# Substitutions in a nanobody against a Caballeronia DUF1488 protein

The target, a DUF1488 family protein from Caballeronia, possibly one domain of it: MSADQRGVTFVLASKYGSVECTILRATLEACFWLPPNADDAKTLKIFHDGADRIQAIALRKLLAHPAARLELTTADFLRG

The starting nanobody, numbered sequentially rather than by an antibody scheme: QVQLVESGGGLVQAGDSLRLSCAASGRTSSTYAMGWFRQALGKEREFVAVINWKTGYTYYTDSVKGRFTISRDNAKNTVYLQMNSLKPEDTAVYYCARTGDAEAVLVGSVGAYAYWGQGTQVTVSS

The site comprises a target strand carrying Phe10 to Ser14, the loop and strand that follow, and a helical face carrying Phe47, Gln55 and Leu59. The nanobody's CDR3 pairs backbone to backbone with the first strand, while CDR1 and CDR2 sit around target Val11 to Ser18. Each round modifies the best design so far, the incumbent, and is compared with it. All structures and outcomes come from computation, and none has been measured in an assay.

Round 1. Changing tyrosine 59 to histidine in CDR2 makes the modelled interaction stronger. Both rings rest against target Val11, so the contacts do not explain the gain. His59 is carried forward.

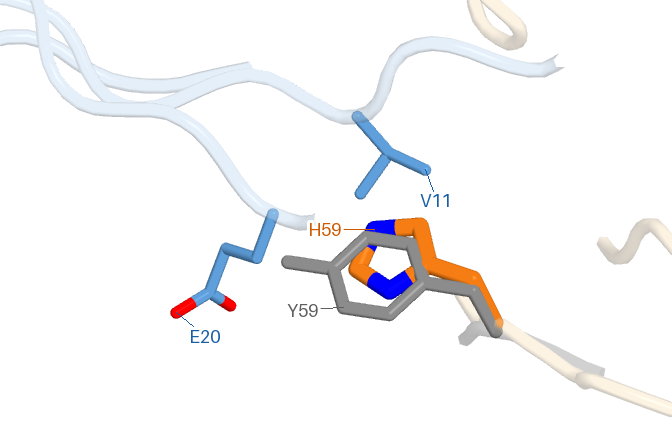
Tyrosine 59 to histidine beside target Val11 and Glu20, with the old side chain gray, the new one orange and target residues blue. These views use one predicted model apiece and draw its polar contacts as dashes; some don't hold up in repeat predictions, and the text doesn't count them.

Round 2. For leucine 106 to isoleucine in CDR3, the predicted effect is positive. Isoleucine keeps leucine's contacts with target Phe10, Phe47 and Gln55 and adds Ala51. Branching nearer the backbone may fit this largely hydrophobic pocket between strand and helix more closely. Ile106 joins the incumbent.

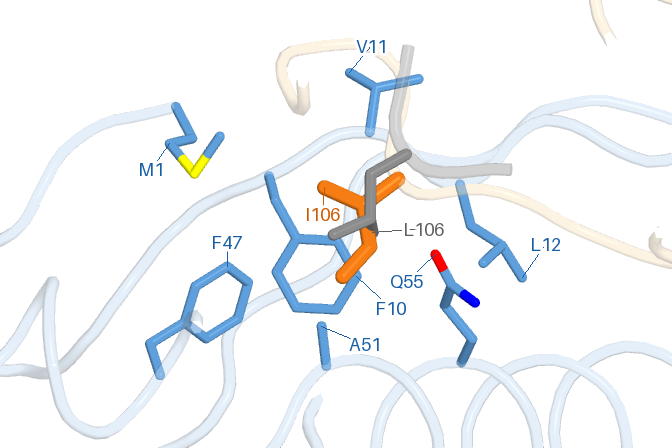
Leucine 106 to isoleucine among target Phe10, Phe47, Ala51 and Gln55.

Round 3. Tyrosine 32 to aspartate in CDR1 is expected to reduce affinity sharply. The tyrosine covers target Ala13, Ser14 and Lys15, whereas aspartate makes no lasting contact. A short, charged side chain probably cannot replace the ring's broad surface, even near a lysine. Tyr32 stays.

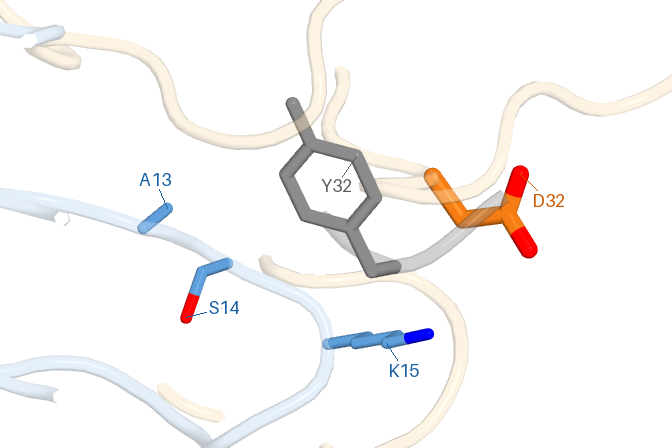
Tyrosine 32 to aspartate near target Ala13, Ser14 and Lys15.

Round 4. With asparagine 52 to phenylalanine in CDR2 and glutamate 103 to aspartate in CDR3, the modelled interaction gets stronger. Phe52 gives up asparagine's hydrogen bonds to target Ser14 and Ser18 and takes over the Ala13 to Lys15 patch from binder Tyr32. Where Glu103 lay against target Leu59, Asp103 meets target Lys15 through packing, a salt bridge and a backbone hydrogen bond. Binder Thr55 and Tyr57 also engage that lysine. Neither substitution can be credited alone, and both are kept.

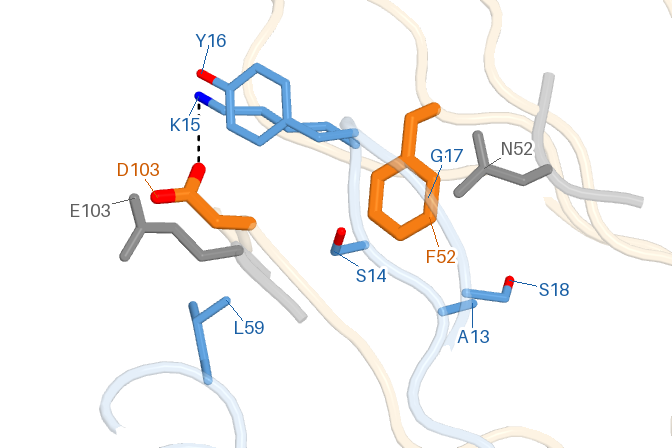
Asparagine 52 to phenylalanine and glutamate 103 to aspartate, with target Ala13 to Ser18 and Leu59.

Round 5. Glycine 108 to phenylalanine in CDR3 has a strongly negative predicted effect. Glycine only grazes target Met1, and the variant cannot be placed reliably on the target. The loop may favor glycine's backbone freedom, but no contacts are available to confirm this. Gly108 remains.

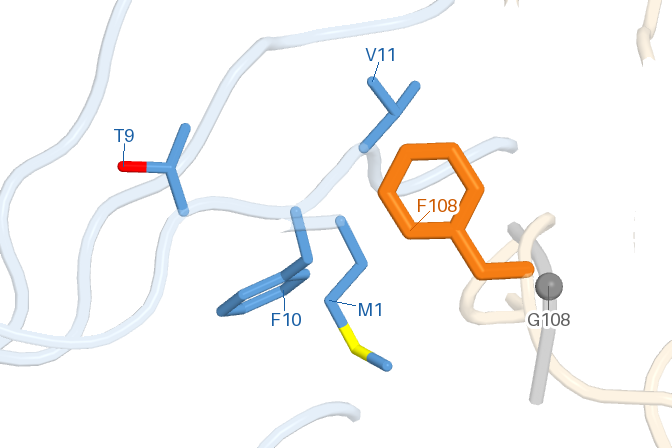
Glycine 108 to phenylalanine near target Met1, Phe10 and Val11.

Round 6. Together, aspartate 103 to glutamate and valine 105 to tyrosine, both in CDR3, make the modelled interaction much weaker. Tyr105 preserves the backbone bond to target Ala13, but the binder shifts and Glu103 loses the salt bridge to target Lys15. Several CDR2 contacts with that lysine also disappear. Either substitution could be responsible, and both are dropped.

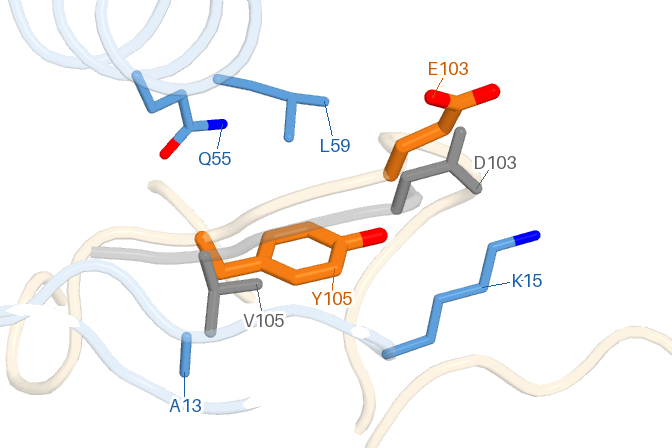
Aspartate 103 to glutamate and valine 105 to tyrosine, with target Ala13, Lys15, Gln55 and Leu59.

Round 7. Aspartate 103 to asparagine is expected to reduce affinity greatly. The nanobody settles in a different orientation, with Asn103 away from target Lys15 and just brushing Phe10 and His48. Since asparagine is close to aspartate in size but neutral, the charge probably helps anchor the binder. The incumbent stands.

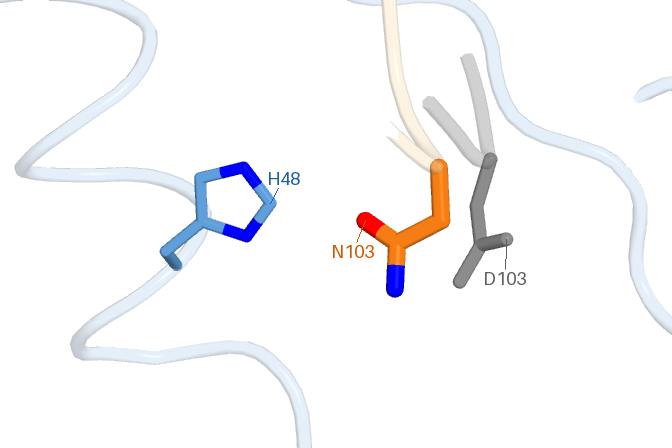
Aspartate 103 to asparagine near target His48, with the old binder laid onto the new pose.

Round 8. When the substitution is valine 105 to glycine, the modelled interaction gets far weaker. No dependable binding arrangement emerges. Valine's contact is a backbone hydrogen bond to target Ala13, which glycine could also make in principle. Valine favors an extended backbone, however, so it may hold CDR3 in shape for pairing. Val105 is retained.

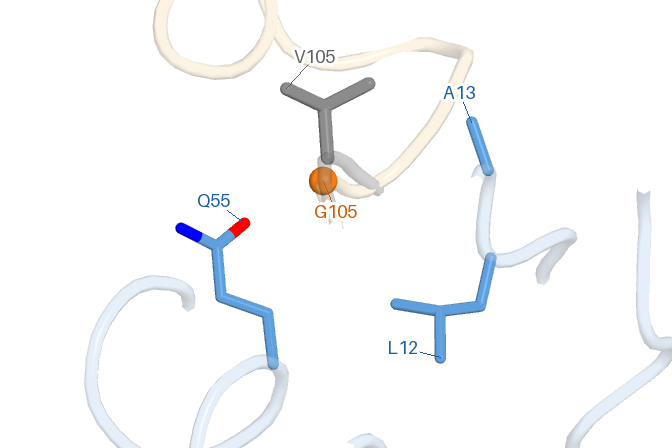
Valine 105 to glycine beside target Leu12, Ala13 and Gln55.

Round 9. The predicted effect of threonine 55 to glycine in CDR2 is negative. Threonine packs against target Lys15 and hydrogen bonds to its backbone, and glycine does neither. Binder Phe52 and Tyr57 also let go of the lysine. New contacts from CDR3, including a bond from Ser109 to target His48, apparently fail to compensate. Thr55 stays.

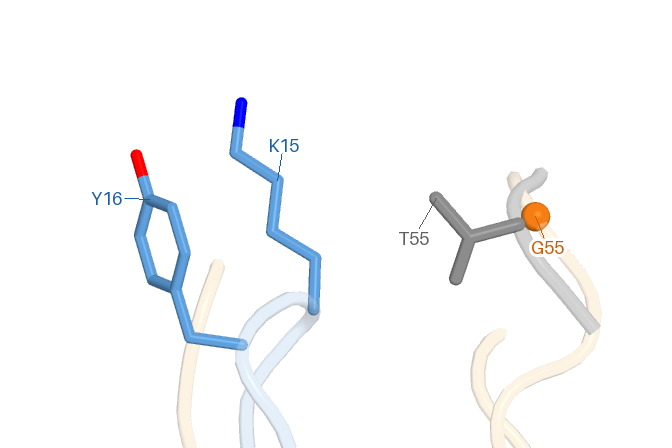
Threonine 55 to glycine beside target Lys15 and Tyr16.

Round 10. Alanine 104 to threonine in CDR3 weakens the modelled interaction. Threonine keeps alanine's contacts with target Leu12, Leu59 and Gln55 but loses Ser14, and neighboring Asp103 loses its backbone bond to target Lys15. The larger, more polar side chain may nudge the loop out of position. Ala104 is kept.

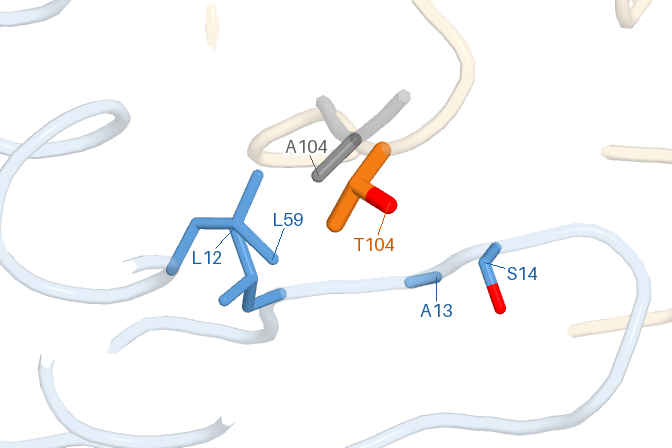
Alanine 104 to threonine among target Leu12, Ser14 and Leu59.

Round 11. Combining phenylalanine 52 to asparagine with glycine 108 to tyrosine is expected to reduce affinity. Asn52 recovers its bonds to target Ser14 and Ser18, and binder Tyr32 returns to its former patch, but binder Thr55 and Tyr57 release target Lys15. Tyr108 lies against target Met1, Phe10 and Val11, so a ring can fit there in this combination. The two effects cannot be separated, and neither substitution is adopted.

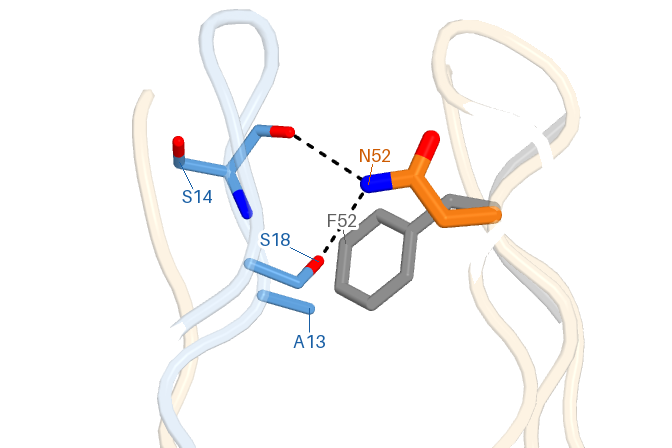
Phenylalanine 52 to asparagine near target Ala13, Ser14 and Ser18, with the old binder laid onto the new pose.

Round 12. For isoleucine 106 to arginine, the predicted effect is strongly negative. Arginine still touches target Phe10 and Phe47 and hydrogen bonds to Gln55, but no longer packs against Ala51, Ile54 or Gln55. Binder Thr55 and Asp103 also lose bonds to the backbone of target Lys15. A long, charged side chain seems ill suited to this pocket. Ile106 remains.

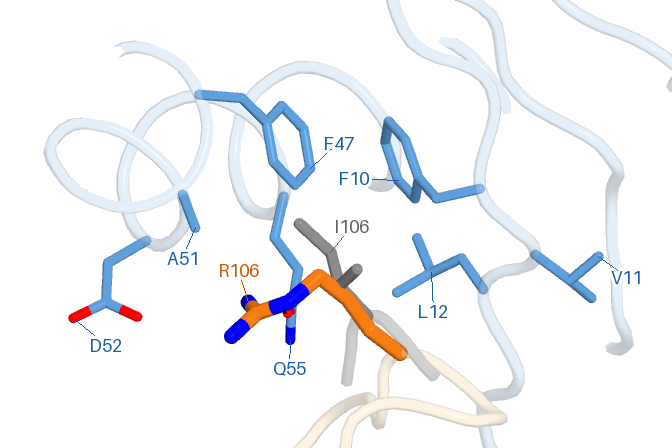
Isoleucine 106 to arginine among target Phe10, Phe47, Ala51 and Gln55.

Round 13. With threonine 55 to tyrosine, the modelled interaction gets weaker. The ring still touches target Lys15 but lacks threonine's bond to its backbone, and binder Tyr57 loses contacts with target Gly17 and Ser18. Glycine also forfeited the bond to Lys15, which suggests that a hydroxyl on a short side chain matters here. The incumbent is unchanged.

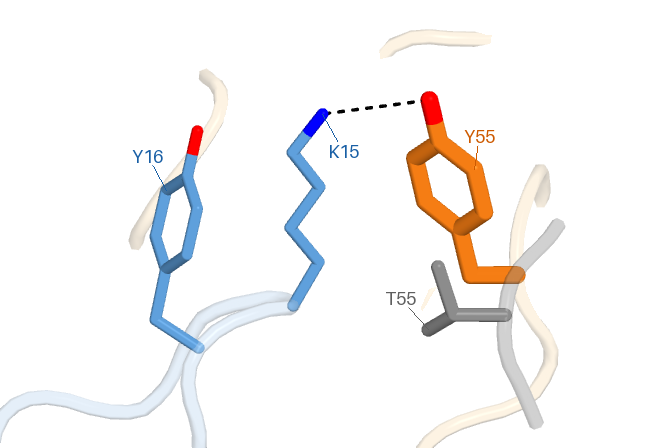
Threonine 55 to tyrosine beside target Lys15 and Tyr16.

Round 14. Aspartate 103 to glycine is expected to lower affinity substantially. The salt bridge and backbone bond to target Lys15 vanish, and binder Phe52, Thr55 and Tyr57 each lose a contact with it. Aspartate thus appears to organize a whole cluster around the lysine, and it stays.

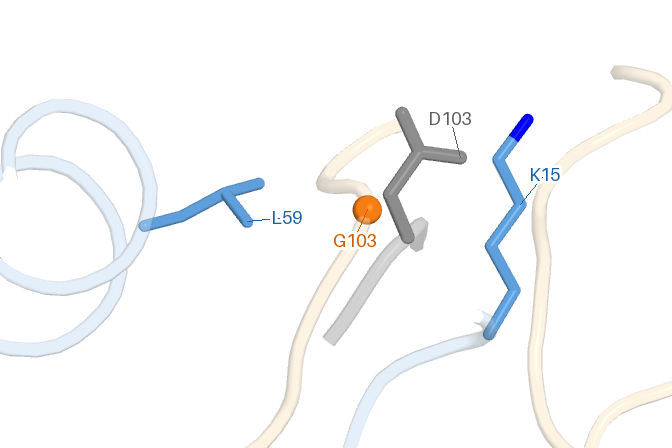
Aspartate 103 to glycine near target Lys15 and Leu59.

Round 15. Valine 107 to isoleucine in CDR3 makes the modelled interaction much weaker. Isoleucine preserves the packing and backbone bond with target Val11 and even adds Ala13. Elsewhere, binder His59 loses target Ala13, and binder Thr55 and Asp103 lose bonds to the Lys15 backbone. The extra methyl group may displace its neighbors. Val107 is retained.

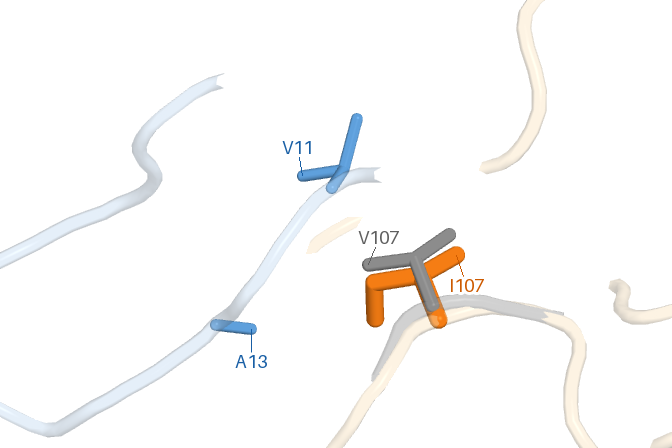
Valine 107 to isoleucine against target Val11 and Ala13.

Round 16. Reverting isoleucine 106 to leucine has a large negative predicted effect. Leucine keeps most pocket contacts but misses target Ile54, which isoleucine reaches in the incumbent, and binder Asp103 stops packing against target Lys15. These modest changes hardly explain the size of the loss, though its direction agrees with round 2. Ile106 stays.

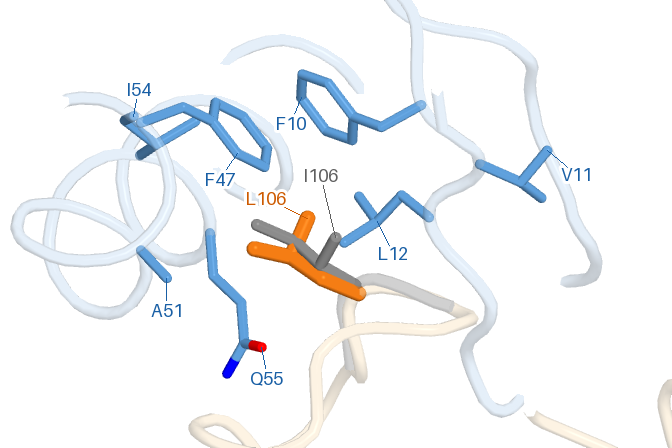
Isoleucine 106 to leucine among target Phe10, Phe47, Ala51, Ile54 and Gln55.

Round 17. Alanine 112 to leucine in CDR3 is expected to enhance affinity. Alanine only skims target Gln55, whereas leucine lies along the helix against Ala51, Asp52 and Gln55. Binder Ile106 gives up target Ala51, but the added coverage probably outweighs this. Leu112 enters the incumbent.

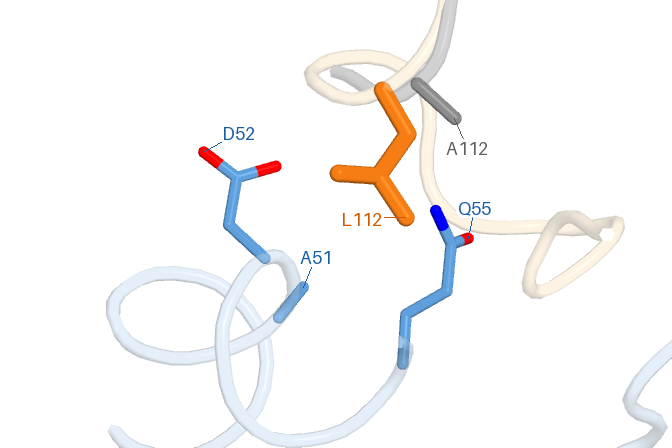
Alanine 112 to leucine against target Ala51, Asp52 and Gln55.

Round 18. After isoleucine 106 to phenylalanine, the modelled interaction is far weaker. Isoleucine nestles among target Phe10, Phe47, Ile54 and Gln55, while the variant yields no trustworthy placement. Together with the leucine and arginine results, this suggests that the pocket selects for shape as well as hydrophobicity. The substitution is dropped.

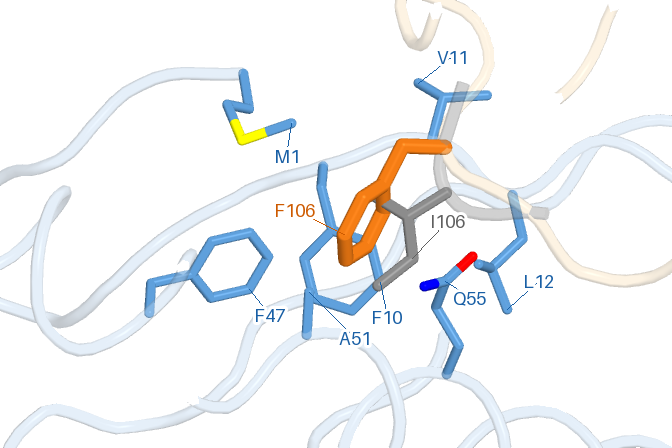
Isoleucine 106 to phenylalanine among target Phe10, Phe47, Ala51 and Gln55.

The best design is the incumbent from round 17, carrying Phe52, His59, Asp103, Ile106 and Leu112. Its interface is modelled with confidence, and its predicted interaction is much stronger than that of the starting nanobody.

Its sequence: QVQLVESGGGLVQAGDSLRLSCAASGRTSSTYAMGWFRQALGKEREFVAVIFWKTGYTHYTDSVKGRFTISRDNAKNTVYLQMNSLKPEDTAVYYCARTGDADAVIVGSVGLYAYWGQGTQVTVSS

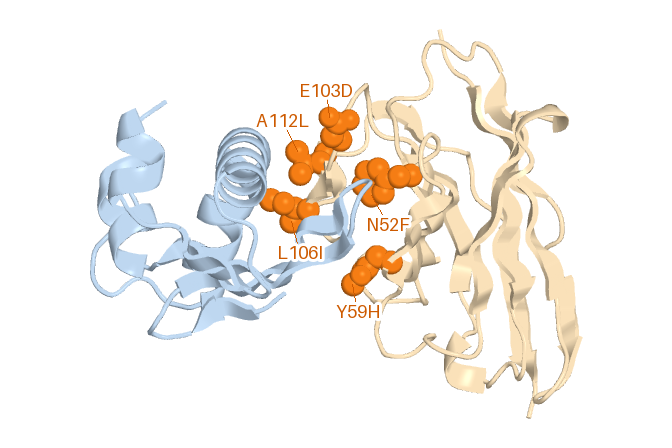
The final complex, with the target pale blue, the binder pale orange and side chains that differ from the start as orange spheres.

Against this target, the predictions favor a CDR3 that pairs with the strand at target Val11 and Ala13, using valines at binder positions 105 and 107 and a small alanine at 104. They favor isoleucine at 106 for the pocket by target Phe10 and Phe47, and leucine at 112 to cover the helix. Around target Lys15, they favor the negative charge of Asp103 and the short hydroxyl side chain of Thr55, accompanied by the rings of Phe52 and Tyr57. Histidine is preferred to tyrosine at binder position 59.

The predictions disfavor removing the charge at binder position 103, placing glycine at 55 or 105, and replacing Ile106 with leucine, arginine or phenylalanine. They also disfavor added bulk at 104, 107 or 108, and aspartate at 32 while Tyr32 covers the target. A new local contact is generally a poor trade when it loosens the hold on target Lys15.